Designing a minibinder against a Klebsiella DUF1176 protein

A tyrosine, following a glycine and an alanine in a surface loop, is the landmark of this site on the DUF1176 domain-containing protein from Klebsiella pneumoniae. The site also offers a glycine-rich second loop, a tryptophan and charges of both signs.

The target sequence is: VWLEAGGKSANIVFADCSERMTNSHCSLDPFRREIRVTALTDDKVLLMTSCESGAYNTVWLAWLVSRQRPYVARQVRLTLPFQPPGEAPREIELINASYDDRRHELVTLDKGRGAGDCGIQTRWRFDGQRFSLSRYAQQPTCDNWQGPDAWPTLWITR

The starting binder, 91 residues long, is: MSEEEKRKEDRERLIRFIDELMEIAKSDPGKEGLAKILRRVSISGGHDWWIVKKENYEKYKKLLSELIELAKKGASPEEIIKKLKEIKALI

Backbone model:
Amino acid sequence: VWLEAGGKSANIVFADCSERMTNSHCSLDPFRREIRVTALTDDKVLLMTSCESGAYNTVWLAWLVSRQRPYVARQVRLTLPFQPPGEAPREIELINASYDDRRHELVTLDKGRGAGDCGIQTRWRFDGQRFSLSRYAQQPTCDNWQGPDAWPTLWITR
Amino acid sequence: MSEEEKRKEDRERLIRFIDELMEIAKSDPGKEGLAKILRRVSISGGHDWWIVKKENYEKYKKLLSELIELAKKGASPEEIIKKLKEIKALI
């Protein structure tokens, strides 16, 4: 994958790379696909594209892309640092994924219903090279009309 | 945005979702199309009963479960579309 640092060059290469990276595994119609590019650091860009959709959740794919030659891209995979005894580590999907610039966190929100007042939110802090889980919150009941910030925290780091 | 506007938008989104599933059943009949329908429902297709009329909540949930079972059993496009129309009528 080729990416050249700089405004216009980055936008052009991004469009080509995004299409190539997503088409083999995505079923979302082209007119519903979104592409987002976020500069994480001087060295790294987060490339995200919407890939599949249900009624109120959208599954995204994300790539961590080097901004310097050779412009290497690695798919972002989010593995929980905990699992039930005897089970393999759990990789989660990037449902309703977004990037929180202020906190430097990749955020996922697996809504339990369209109102978004139940489900699972995860937050993953970027340290310059990789994403690590910073918060896992869950509200299993869909009757409280409160967003993810108010949900019980089940796992957190500083 | 007012609560009424959000509810209208959410209803329209759900109706569009059901219509999209019917289009899959028509244009891609067979195991691959049914797998796409099941995948789309698994991503989200559950607790939107604040949009569905209250008296229809339990019927909506039952019809959705029946759709899932029909798709798993490899039901015909006609059966799938009929079920989707029944679900849509409750929205």

All structures here are modelled, and the effects on binding are computed estimates that no experiment has tested.

At the start, the binder meets the target with its first two helices and the loop after them. Each candidate changes the binder and is compared with the reference, the best design up to that point.

1. Q: Arg39, on the binder's second helix, lies against target Glu52 and forms salt bridges with it and Glu93. What happens with glutamate in place of Arg39? A: The change is predicted to weaken binding greatly, and the reference stays. No reliable binding arrangement emerges. Reversing the charge probably turns attraction to the target's acidic pair into repulsion.

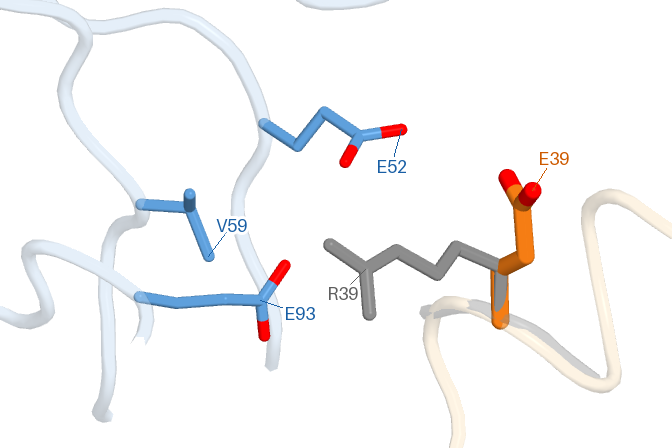
Glutamate in place of Arg39 beside target Glu52, Val59 and Glu93, with the old side chain gray, the new one orange and target residues blue. These views use one predicted model apiece and draw its polar contacts as dashes; the description keeps to bonds found in a majority of the models.

2. Q: Binder Phe17 rests on target Gly54 and Ala55, His47 on target Arg113, and Trp50 on target Ala115 and Trp145. What follows from leucine in place of Phe17, arginine in place of His47 and phenylalanine in place of Trp50? A: Together they are predicted to be very harmful, and none is kept. The binder cannot be placed with confidence, and the damage cannot be assigned to any one change.

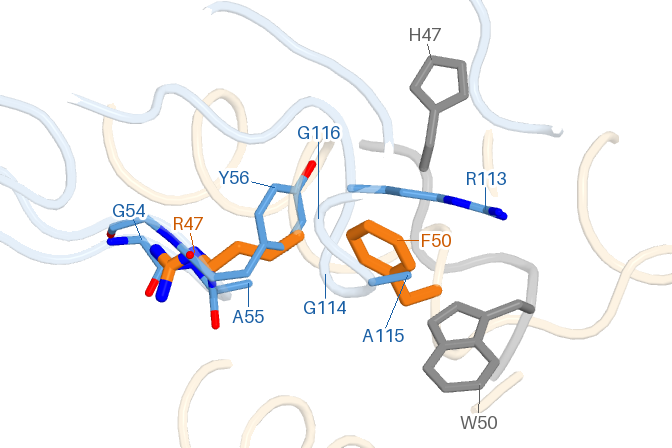
Arginine in place of His47 and phenylalanine in place of Trp50, near target Tyr56, Arg113 and Ala115.

3. Q: Binder Ile43 nestles among target Glu52, Ser53, Gly54, Asn57 and Val59, its backbone hydrogen-bonded to Asn57. His47 touches target Arg113, while Asp48 touches target Tyr56 and bonds to the backbone of Gly114. How about histidine in place of Ile43, phenylalanine in place of His47 and glutamate in place of Asp48? A: This candidate is predicted to destabilize the complex severely and is dropped. Its position on the target is uncertain. A polar ring may fit poorly in the isoleucine's niche, though either loop change could also be responsible.

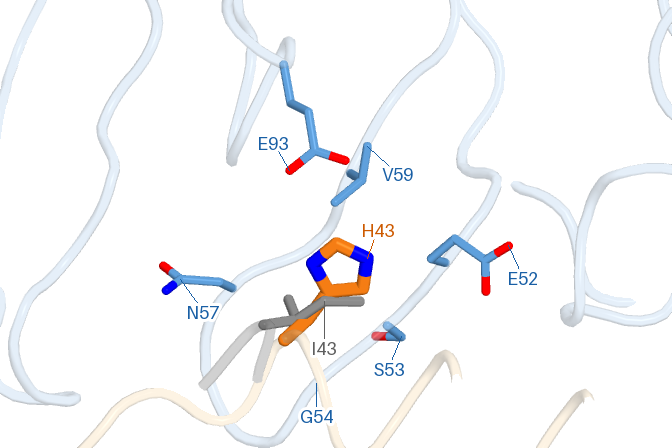
Histidine in place of Ile43, among target Glu52, Ser53, Gly54, Asn57 and Val59.

4. Q: Consider binder Asp48 alone, with its contacts to target Tyr56 and the Gly114 backbone. What does glutamine in place of Asp48 do? A: It is predicted to weaken binding sharply, so aspartate stays. There is no dependable model of the new contacts, but the position may need a short side chain, a negative charge or both.

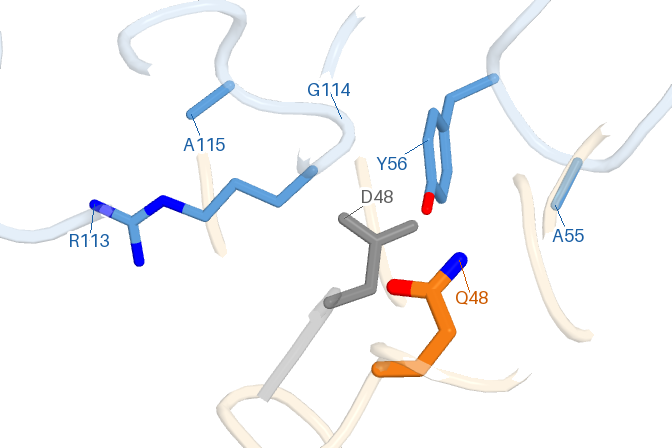
Glutamine in place of Asp48, near target Tyr56, Arg113 and Gly114.

5. Q: Glu3, early in the binder's first helix, has no consistent contact with the target. Does lysine in place of Glu3 matter? A: It is predicted to be helpful, and this candidate becomes the reference. Lys3 lies against target Trp145. The likely benefit is that its hydrocarbon stretch suits an aromatic ring better than glutamate does.

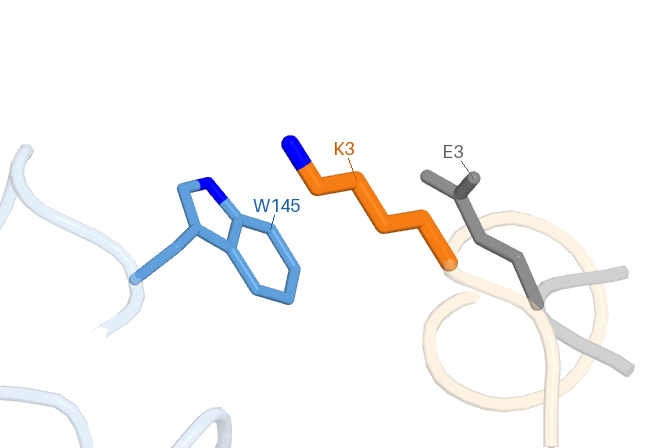
Lysine in place of Glu3, with target Trp145.

6. Q: In the binder's loop, Trp50 now leans on target Arg113, Ala115 and Trp145. What comes of glutamate in place of Trp50? A: The change is predicted to strengthen binding and joins Lys3 in the reference. Glu50 forms a salt bridge with target Arg113. Binder His47 gains a hydrogen bond between its backbone and that of target Gly112, while binder Ser44 stops resting on target Tyr56. A complementary charge, or simply less bulk, may let this loop settle better against the target.

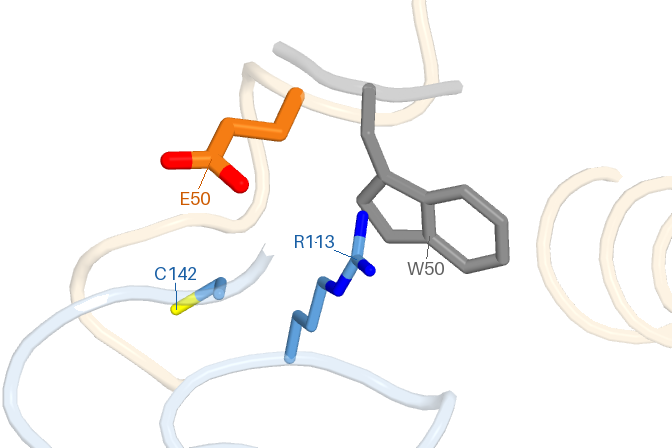
Glutamate in place of Trp50, with target Arg113 and Cys142.

7. Q: Binder Asp10, on the first helix, touches target Tyr56 and Gly114. It hydrogen-bonds to the target's Ala115 backbone and, through its own backbone, to Tyr56. What about glutamate in place of Asp10? A: This is predicted to be very harmful, and Asp10 remains. Glu10 still reaches Gly114 and Ala115 but leaves Tyr56, and binder Lys6 loses its bond to the Gly114 backbone. With the charge unchanged, the extra methylene probably upsets a close fit.

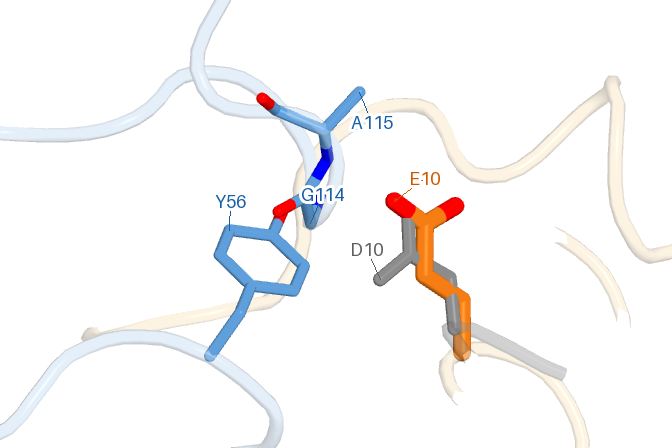
Glutamate in place of Asp10, with target Tyr56, Gly114 and Ala115.

8. Q: Binder loop residue Ile51 only grazes target Tyr56. How does leucine in place of Ile51 fare? A: It is predicted to weaken binding and is not adopted. Leu51 has no lasting target contact, although the backbone of binder Gly45 gains a hydrogen bond to Tyr56. The contacts do not explain the loss well; moving the side chain's branch point might alter the loop's shape.

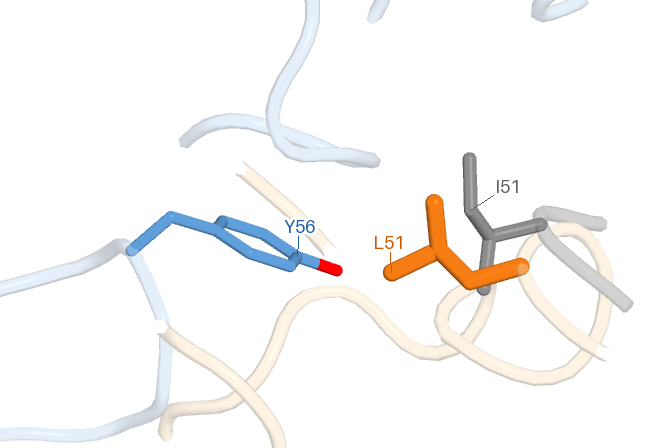
Leucine in place of Ile51, with target Tyr56.

9. Q: Binder Arg40, on the second helix, hydrogen-bonds to the backbone and side chain of target Ser53, close to the positive charge of target Arg32. What is the effect of serine in place of Arg40? A: Serine is predicted to destabilize the complex greatly, so arginine stays. Ser40 keeps only the bond to the Ser53 backbone. Binder Lys6 leaves target Trp145 and approaches the like charge of target Lys111, and binder His47 loses its bond to target Gly112. Arginine's reach seems to be worth more than any relief from repulsion.

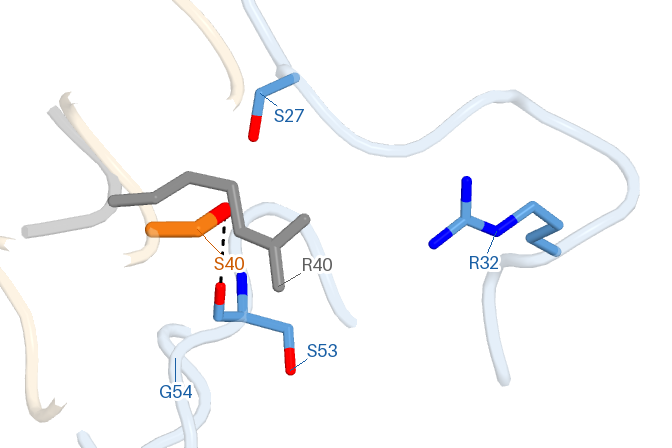
Serine in place of Arg40, with target Ser27, Arg32, Ser53 and Gly54.

10. Q: Binder Arg13, on the first helix, lies against target Tyr56 and near the positive target Lys111. What happens with tryptophan in place of Arg13? A: The change is predicted to weaken binding drastically, and the reference holds. No trustworthy arrangement is found. A rigid, broad ring may not fit where the flexible arginine does.

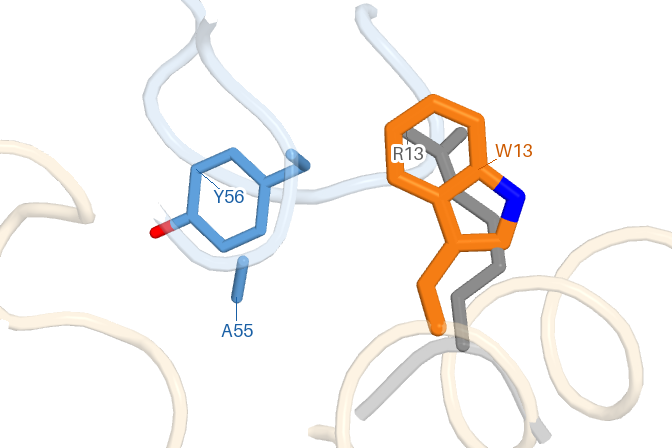
Tryptophan in place of Arg13, with target Ala55 and Tyr56.

11. Q: Binder Lys3 and Lys6 both touch target Trp145, and Lys6 also meets target Ala115 and bonds to the Gly114 backbone. Binder Ser44 hydrogen-bonds to the backbone of target Ala55. What follows from glutamate in place of Lys3, isoleucine in place of Lys6 and alanine in place of Ser44? A: The set is predicted to be very harmful and is discarded. Its contacts cannot be modelled reliably. It undoes an earlier gain and removes hydrogen-bonding side chains, so each change could contribute.

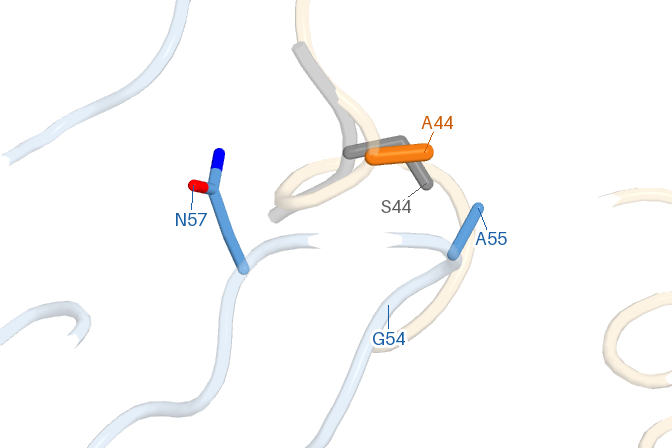
Alanine in place of Ser44, with target Gly54, Ala55 and Asn57.

12. Q: Binder Ser44 bonds to the target's Ala55 backbone, Ile51 brushes target Tyr56, and Lys73, on the binder's third helix, has no regular target contact. What about asparagine in place of Ser44, threonine in place of Ile51 and serine in place of Lys73? A: Together they are predicted to stabilize the complex, and all enter the reference. Asn44 keeps the Ala55 bond and also rests on target Gly54 and Tyr56. Thr51 skims target Arg113, and Ser73 stays out of the interface. The binder's Gly45 backbone now bonds to target Tyr56 and its His47 meets target Cys118, although Lys6 loses its bond to target Gly114 and Glu50 its salt bridge to target Arg113. Closer packing along the binder loop plausibly explains the gain, but no single change can be credited.

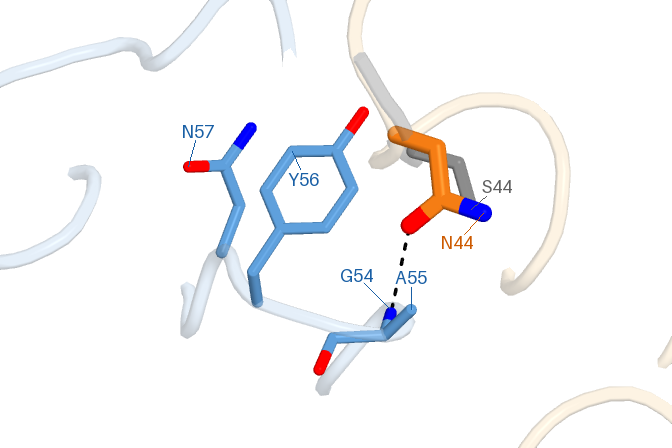
Asparagine in place of Ser44, with target Gly54, Ala55, Tyr56 and Asn57.

13. Q: Binder Ala25, on the first helix, makes no consistent target contact, Asn44 engages target Gly54 through Tyr56, and Thr51 lightly meets target Arg113. What comes of valine in place of Ala25, alanine in place of Asn44 and proline in place of Thr51? A: They are predicted to weaken binding greatly and are not carried forward. The binder sits differently, with none of the new residues holding a target contact. Alanine cannot hydrogen-bond through its side chain and proline restricts the backbone, so a disturbed loop is one possible cause.

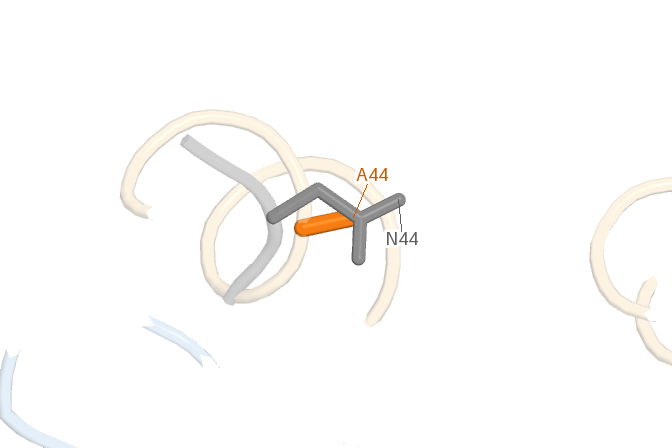
Alanine in place of Asn44 in the binder.

14. Q: Binder Lys3 rests on target Trp145. What does valine in place of Lys3 do? A: It is predicted to be harmless, with no clear gain, so the reference keeps lysine. Val3 rests on the same ring, suggesting that nonpolar contact, or the absence of glutamate, matters more here than positive charge.

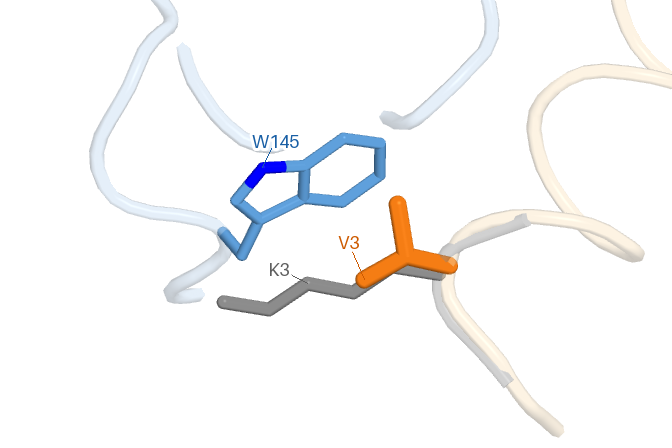
Valine in place of Lys3, with target Trp145.

15. Q: Binder Glu20, on the first helix, forms a salt bridge with target Arg32. How does serine in place of Glu20 fare? A: The change is predicted to destabilize the complex strongly, and Glu20 stays. The binder adopts another placement, with Ser20 against target His25 and Cys26. The salt bridge probably helps to fix the helix's position.

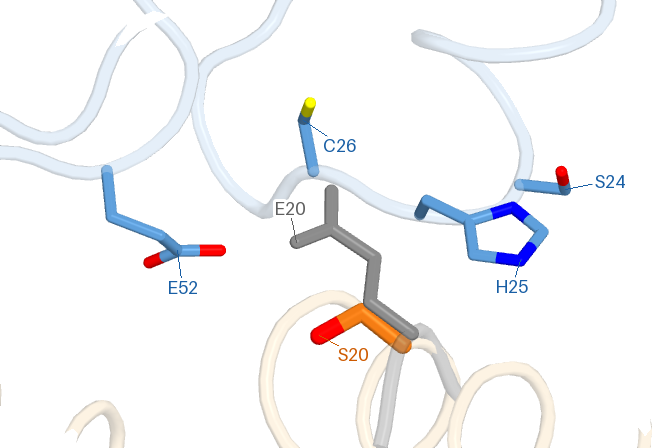
Serine in place of Glu20, with target Ser24, His25, Cys26 and Glu52.

The best design is candidate 12, which is predicted to bind far better than the start. It carries lysine in place of Glu3, asparagine in place of Ser44, glutamate in place of Trp50, threonine in place of Ile51 and serine in place of Lys73.

Its sequence is: MSKEEKRKEDRERLIRFIDELMEIAKSDPGKEGLAKILRRVSINGGHDWETVKKENYEKYKKLLSELIELAKSGASPEEIIKKLKEIKALI

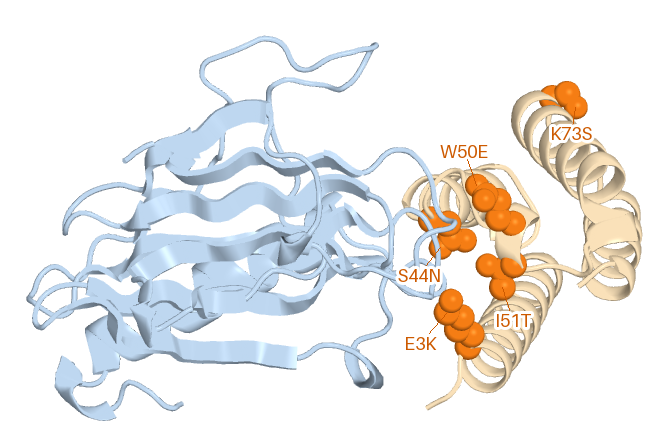
The final complex, with the target pale blue, the binder pale orange and side chains that differ from the start as orange spheres.

What, then, does this target want? The predictions favor a close fit around its Tyr56 loop, supplied by binder Arg13, the nonpolar Phe17 and Ile43, and a small hydrogen-bonding side chain at position 44, although the last three positions are varied only alongside others. They favor short aspartates at binder positions 10 and 48. They also favor matched charges, with binder Arg39 facing target Glu52 and Glu93 and binder Glu20 facing target Arg32, while binder Arg40 reaches target Ser53.

Toward the edge, lysine or valine at binder position 3 suits target Trp145, and glutamate is preferred to tryptophan at position 50, beside target Arg113. The predictions argue against reversing the charge at binder position 39, shortening 20 or 40 to serine, lengthening 10 or 48, and placing tryptophan at 13 or leucine at 51.